# Designing a minibinder against a DUF1905 protein

Our target is a DUF1905 domain-containing protein from Actinomycetota.

Here is its sequence: MQIEFAAPLWQWQVRTDSWWFVTVPPEHSDELADLPLPPRGFGSIRVRVTVGTTTWTTSVFPSDSNGGYVLPMKKKVREAEKLVPEKPVQVTLETIDV

And here is the starting binder: MSKEELEKAAEEVFEDVIEMPPKMDLEDAILMLQLAIQRLNRMVRKHPSDRIRYFIRRFERVLERYKRMQ

Computed backbone of the complex, before any changes:
């Protein structure tokens, strides 16, 4: 399954660590939640992600605060694509092994 | 998510991270652990549970180990 969306970057500070995410929009998060995957753990989904010219693999994680999925935006990608906080990021996301 | 569902999810995450090497990228495993710990901490504040405290301690140990491996 492949989805495309735009979403702003946002930061999560936890202890001494900092993570950056985009939130998958609700309509696409519902599609992800409906995938025929055995439920396991907290329900993360492996994905291939493209932003600008950069493609990488990671997981999207269900969020208990937003009811949707969050996509980690790794530092290397943010630097290569010159992403800025709260500016919408254009994302293409493809599920792997589904 | 109910307490029972959270405890089951935590147990499944623990099984996935105790295997070495993990089946996922190390950075992703670190993130999954931090998200799990956050959820477990929220639940234990509402509903004290020795089982949830056990998972928090175990996840924190695995998390620190993985951070040293980076």
């Amino acid at each position: 399954m492949q989805i495309e969306f735009a979403a702003p970057l946002w930061q999560w500070q936890v202890r001494t660590d900092s993570w950056w995410f985009v939130t998958v929009p609700p309509e696409h998060s519902d599609e992800l939640a409906d995938l025929p995957l055995p439920p396991r753990g907290f329900g993360s989904i492996r994905v291939r992600v493209t932003v600008g010219t950069t493609t990488w693999t990671t997981s999207v994680f269900p969020s208990d605060s937003n009811g949707g999925y969050v996509l980690p935006m790794k530092k290397k990608v943010r630097e290569a694509e010159k992403l800025v906080p709260e500016k919408p990021v254009q994302v293409t996301l493809e599920t792997i092994d589904v | 998510m109910s307490k029972e569902e959270l405890e089951k999810a935590a147990e499944e995450v623990f099984e996935d991270v105790i295997e070495m090497p993990p089946k996922m990228d190390l950075e992703d495993a670190i993130l999954m652990l931090q998200l799990a710990i956050q959820r477990l901490n929220r639940m234990v504040r509402k509903h004290p549970s020795d089982r949830i405290r056990y998972f928090i301690r175990r996840f924190e140990r695995v998390l620190e180990r993985y951070k040293r491996m980076q």

Every structure and every change in binding that follows is a computational prediction, and none is an experimental observation.

## 1. R39Q and K67Q

We begin with two swaps in the binder, R39Q in helix 2 and K67Q in helix 3, and the mutant ranks lower than the start. Arg39 lies against the target's Phe42 and Asp64 and hydrogen-bonds to its Pro62 backbone. The shorter glutamine finds no lasting partner, and binder Arg42 also loses its salt bridge to Asp64. At position 67, a salt bridge with target Asp17 becomes a hydrogen bond. Removing positive charge near these aspartates plausibly explains the loss, and we keep the starting design.

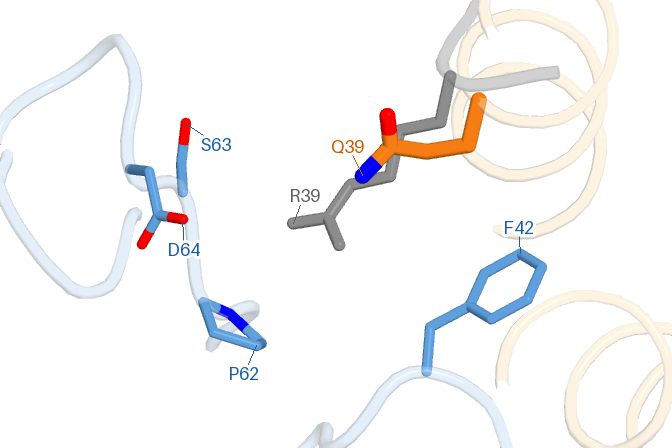
R39Q near target Phe42, Pro62 and Asp64, with the old side chain gray, the new one orange and target residues blue. In every panel, a dashed line is a polar contact in that particular model; the text counts only contacts that most of the models share.

## 2. Q38H and R42K

Next come Q38H and R42K, both in helix 2, for a predicted gain. Histidine, like the glutamine before it, rests against target Trp12, and lysine preserves the salt bridge to target Asp64. A flat ring may suit the tryptophan better, but the partners are unchanged and we can't credit either swap alone. We carry both forward.

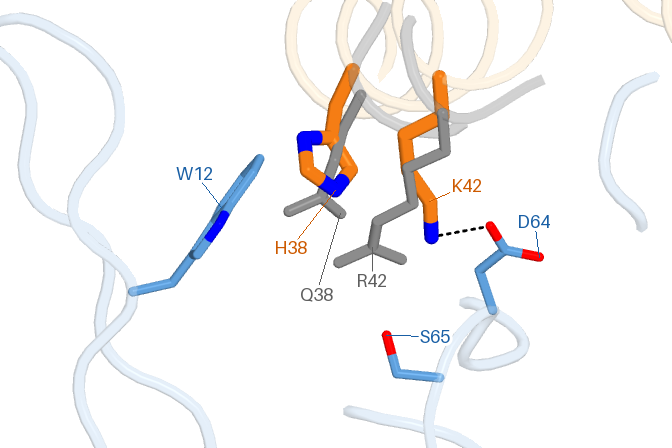
Q38H and R42K with target Trp12, Asp64 and Ser65.

## 3. E12A and H38Q

Now E12A in helix 1 joins H38Q, and the pair is predicted to diminish binding relative to the best design so far. Glu12 hydrogen-bonds with the target loop at Arg40 and Gly41. Alanine lets go, and the salt bridges from binder Glu15 and Asp16 to Arg40 vanish too. The restored Gln38 still meets target Trp12. A looser hold on the loop is a likely cause, though undoing the histidine may contribute.

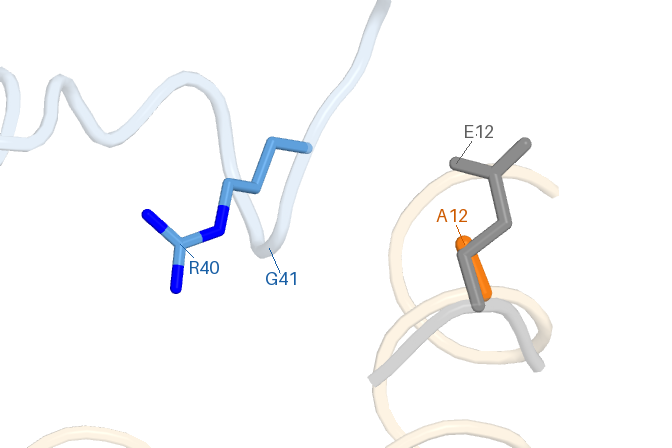
E12A beside target Arg40 and Gly41.

## 4. L31V and R39L

With L31V and R39L in helix 2, we get a large predicted loss. Leu31 nestles among the target's Trp19, Phe21, Phe61 and Pro72, a hydrophobic patch that the shorter valine may fill poorly. Leucine at 39, meanwhile, lacks arginine's charged, hydrogen-bonding tip. The model can't place this mutant reliably, so we are reasoning from the old contacts alone.

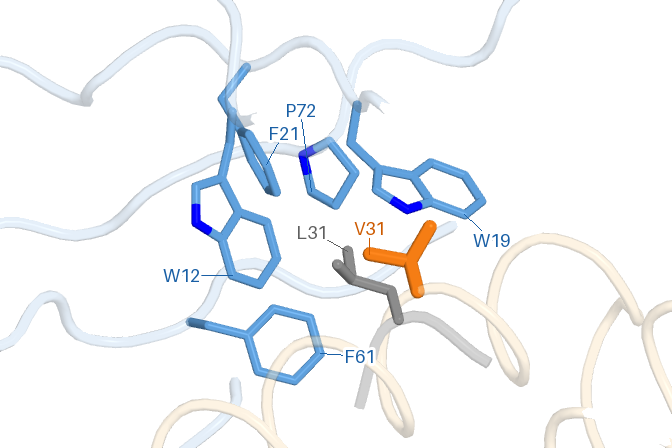
L31V among target Trp12, Trp19, Phe21, Phe61 and Pro72.

## 5. L31F and L35K

What about L31F with L35K? This mutant is far less likely to bind, by the model, and again has no trustworthy bound arrangement. Phenylalanine may crowd the patch around position 31. One turn along, Leu35 touches target Trp12 and Phe61, where lysine would bring a charge onto a greasy surface. Either swap could be responsible.

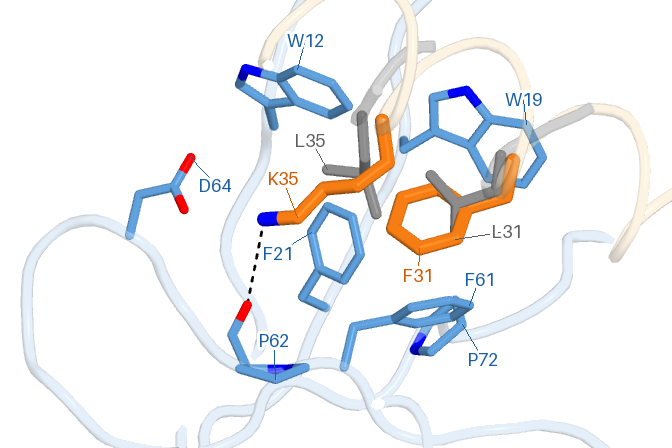
L31F and L35K with target residues including Trp12, Trp19, Phe21 and Phe61.

## 6. D16W and E27D

Here D16W in helix 1 and E27D in helix 2 are together predicted to destabilize the complex. Tryptophan lies along target Arg40 and Gly41, but gives up aspartate's salt bridge to Arg40. Glu27 reaches target Trp19 and Lys74, whereas the shorter aspartate only grazes Trp19. Binder Leu6, Ala9 and Glu12 also shed loop contacts, so the added bulk apparently doesn't repay what is lost.

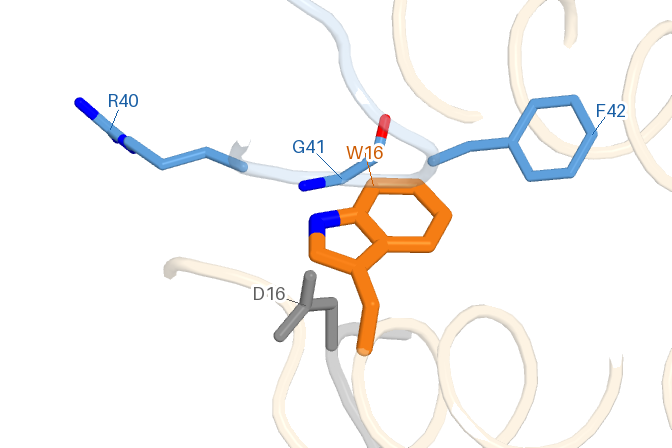
D16W by target Arg40, Gly41 and Phe42, with the old binder overlaid on the new pose.

## 7. L31Y and R39Q

The mutant carrying L31Y and R39Q ranks far lower, and its position on the target is uncertain. Tyrosine would push a large ring and a hydroxyl into the hydrophobic patch, while glutamine removes the charge at 39. Leucine seems to fit position 31 best, but remember that every replacement has come with another suspect swap.

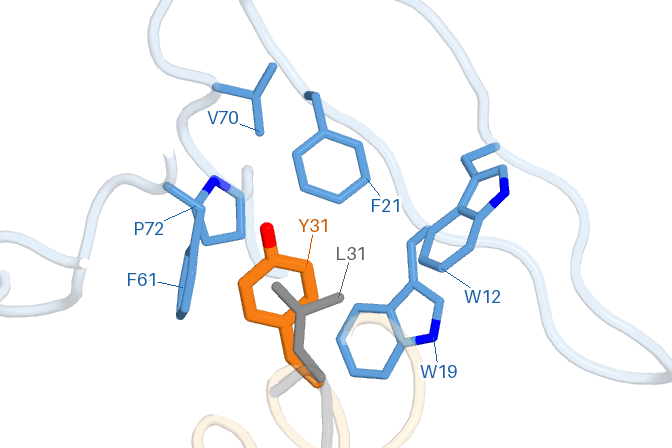
L31Y amid target Trp12, Trp19, Phe21, Phe61, Val70 and Pro72.

## 8. L33H and N41Q

Now take L33H and N41Q in helix 2, which are predicted to boost binding greatly. Neither position has a steady contact with the target, before or after. The change appears in helix 1: binder Asp16 settles against target Arg40 and hydrogen-bonds to the backbone of Gly41 and Phe42, while binder Leu6 and Ala9 leave that loop. Perhaps the swaps alter how the helices sit together. This becomes the best design so far, and we build on it.

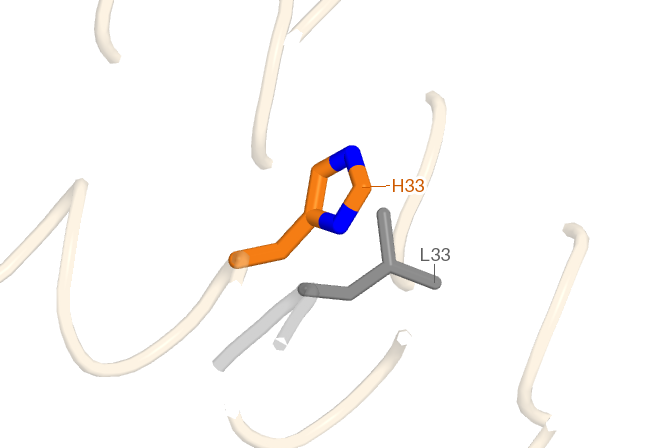
L33H, with no target residue near enough to draw.

## 9. M32I and Y54D

Combining M32I in helix 2 with Y54D in helix 3 brings a large predicted loss. Met32 spans target Gly41, Phe42 and Phe61, and the branched isoleucine misses Gly41. Binder Asp16 loses its backbone bond to Gly41, and binder Met24 leaves Phe61. Position 54 stays off the interface, although an aspartate there could unsettle the binder's own fold.

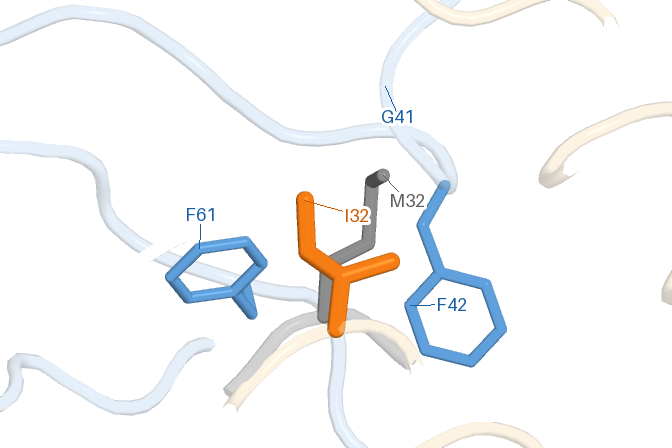
M32I with target Gly41, Phe42 and Phe61.

## 10. V13I and M32I

M32I returns, now with V13I in helix 1, and the mutant again ranks far lower. Position 13 touches target Phe42 either way. Ile32 again misses target Gly41, the same Asp16 and Met24 contacts disappear, and binder Asp28 loses its hydrogen bond to target Thr58. Seeing this pattern with a different companion swap points toward position 32.

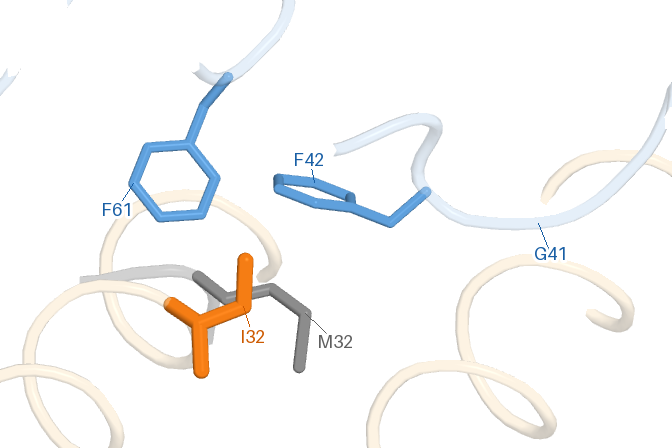
M32I in this mutant, beside target Gly41, Phe42 and Phe61.

## 11. E11R and M32R

E11R and M32R are predicted to destabilize the complex severely. Position 11, in helix 1, has no regular target partner in either form. Arg32 keeps target Phe42 and Phe61 and adds a hydrogen bond to Ser44, yet loses Gly41, and the same contacts of binder Asp16, Met24 and Asp28 break. Length alone, it seems, can't replace methionine.

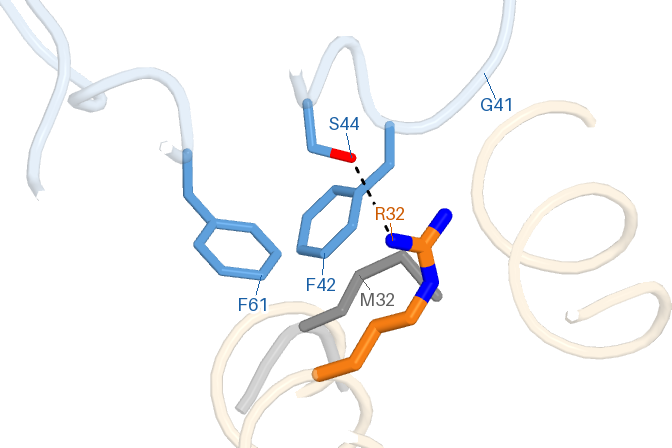
M32R with target Gly41, Phe42, Ser44 and Phe61.

## 12. M1R and H33L

Put M1R at the binder's N-terminus alongside H33L, and the mutant is much less likely to bind, by the model. Neither position engages the target, and binder Asp16 even gains a hydrogen bond to target Gly41, so the contacts don't explain this. Since Gln41 remains in the binder, we might infer that His33 matters to the earlier gain, though M1R clouds the comparison.

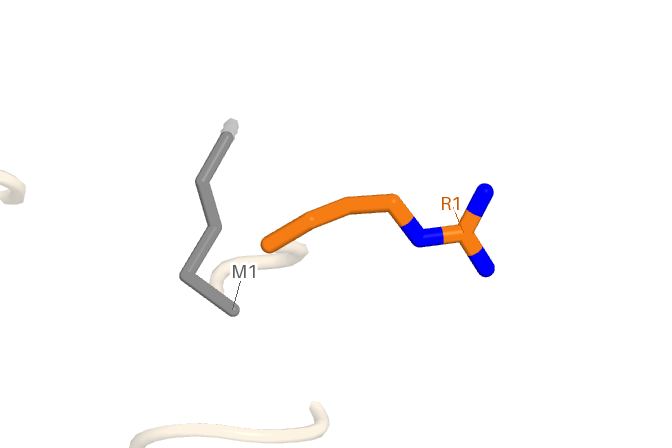
M1R, with no target residue within drawing range.

## 13. M32A and R39M

A large predicted loss follows M32A and R39M. The small alanine retains target Phe61 but reaches neither Gly41 nor Phe42. In the best design so far, Arg39 contacts only Phe42, and methionine does likewise. That makes lost packing at 32 the likelier cause, and a new salt bridge from binder Glu60 to target Arg15 doesn't rescue the mutant.

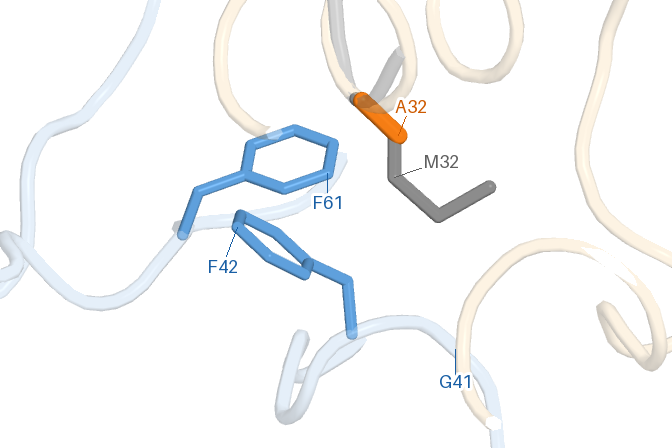
M32A near target Gly41, Phe42 and Phe61.

## 14. D28S and Q34W

With D28S and Q34W in helix 2, predicted binding is essentially unchanged. Serine keeps the hydrogen bond to target Thr58. Tryptophan trades glutamine's hydrogen bonds to target Asp17 and Trp19 for broad contact across Trp12, Val14, Arg15 and Trp19. Binder Glu60 pairs with target Arg15, while binder Asp25 parts from target Lys74. These exchanges may roughly cancel, and we don't adopt the swaps.

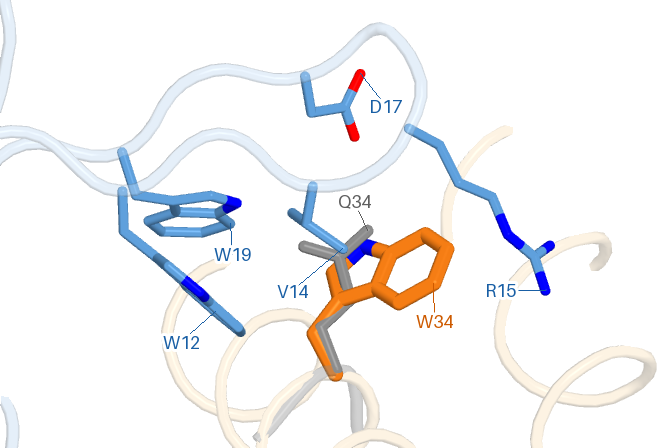
Q34W with target Trp12, Val14, Arg15, Asp17 and Trp19.

## 15. M32W and A36L

M32W and A36L, a turn apart in helix 2, are predicted to diminish binding sharply. Trp32 reaches target Gly41 and Phe61 but loses Phe42, which position 36 still touches. Binder Asp16 loses its backbone bond to Gly41, and binder Val17 and Met24 come away from Phe42 and Phe61, respectively. The extra bulk may be wedging the surfaces apart.

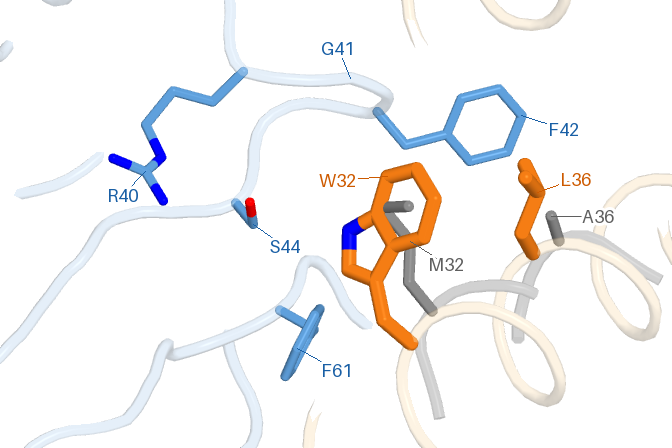
M32W and A36L with target Arg40, Gly41, Phe42, Ser44 and Phe61.

## 16. D16E and M32Y

Pairing D16E with M32Y gives a mutant that ranks far lower. Glutamate keeps the charge and still touches target Arg40, but forfeits aspartate's hydrogen bonds to the loop backbone, suggesting that reach matters here. Tyr32 meets target Phe42 and Phe61 without Gly41, and binder Met24, Asp28 and Ala36 lose contacts too. Both swaps may share the blame.

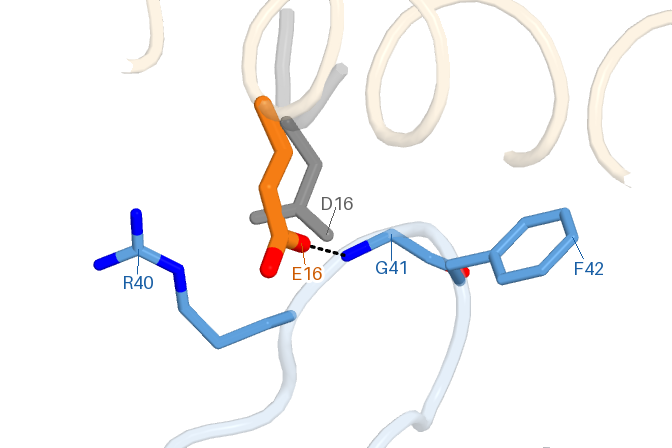
D16E by target Arg40, Gly41 and Phe42, with the old binder superimposed on the new pose.

## What this target wants

Our overall best is mutant 8, carrying L33H, Q38H, N41Q and R42K. It ranks far higher than the start, and its interface is predicted with confidence.

Here is its sequence: MSKEELEKAAEEVFEDVIEMPPKMDLEDAILMHQLAIHRLQKMVRKHPSDRIRYFIRRFERVLERYKRMQ

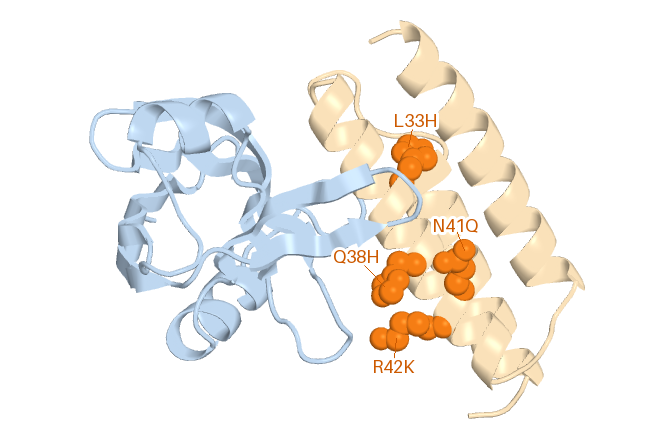
The whole final complex, with the target pale blue, the binder pale orange and side chains that differ from the start as orange spheres.

So what do the predictions favor? At the center, they favor a helix that lays medium-sized hydrophobic side chains on the target's aromatic surface. Binder Leu31 fits against target Trp19, Phe21, Phe61 and Pro72, and binder Leu35 against target Trp12, Phe42 and Phe61. The binder's flexible Met32 spans target Gly41, Phe42 and Phe61, which no replacement we see manages.

Around that core, they favor well-placed polar groups. The binder's short Asp16 holds the target backbone from Arg40 to Phe42. Binder Glu19, Asp25 and Lys67 pair with target Arg40, Lys74 and Asp17, respectively, while binder His38 and Arg39 cover target Trp12 and Phe42. Binder positions 28 and 34 supply hydrogen bonds but look more forgiving, accepting serine and tryptophan together. Away from the interface, the predictions favor keeping the binder's His33 and Gln41.

As for what to avoid, our swaps come in pairs, so single-residue lessons remain inferences. Still, the predictions argue against resizing the binder's Leu31, charging its Leu35, replacing its Met32 or Arg39, or enlarging its Asp16.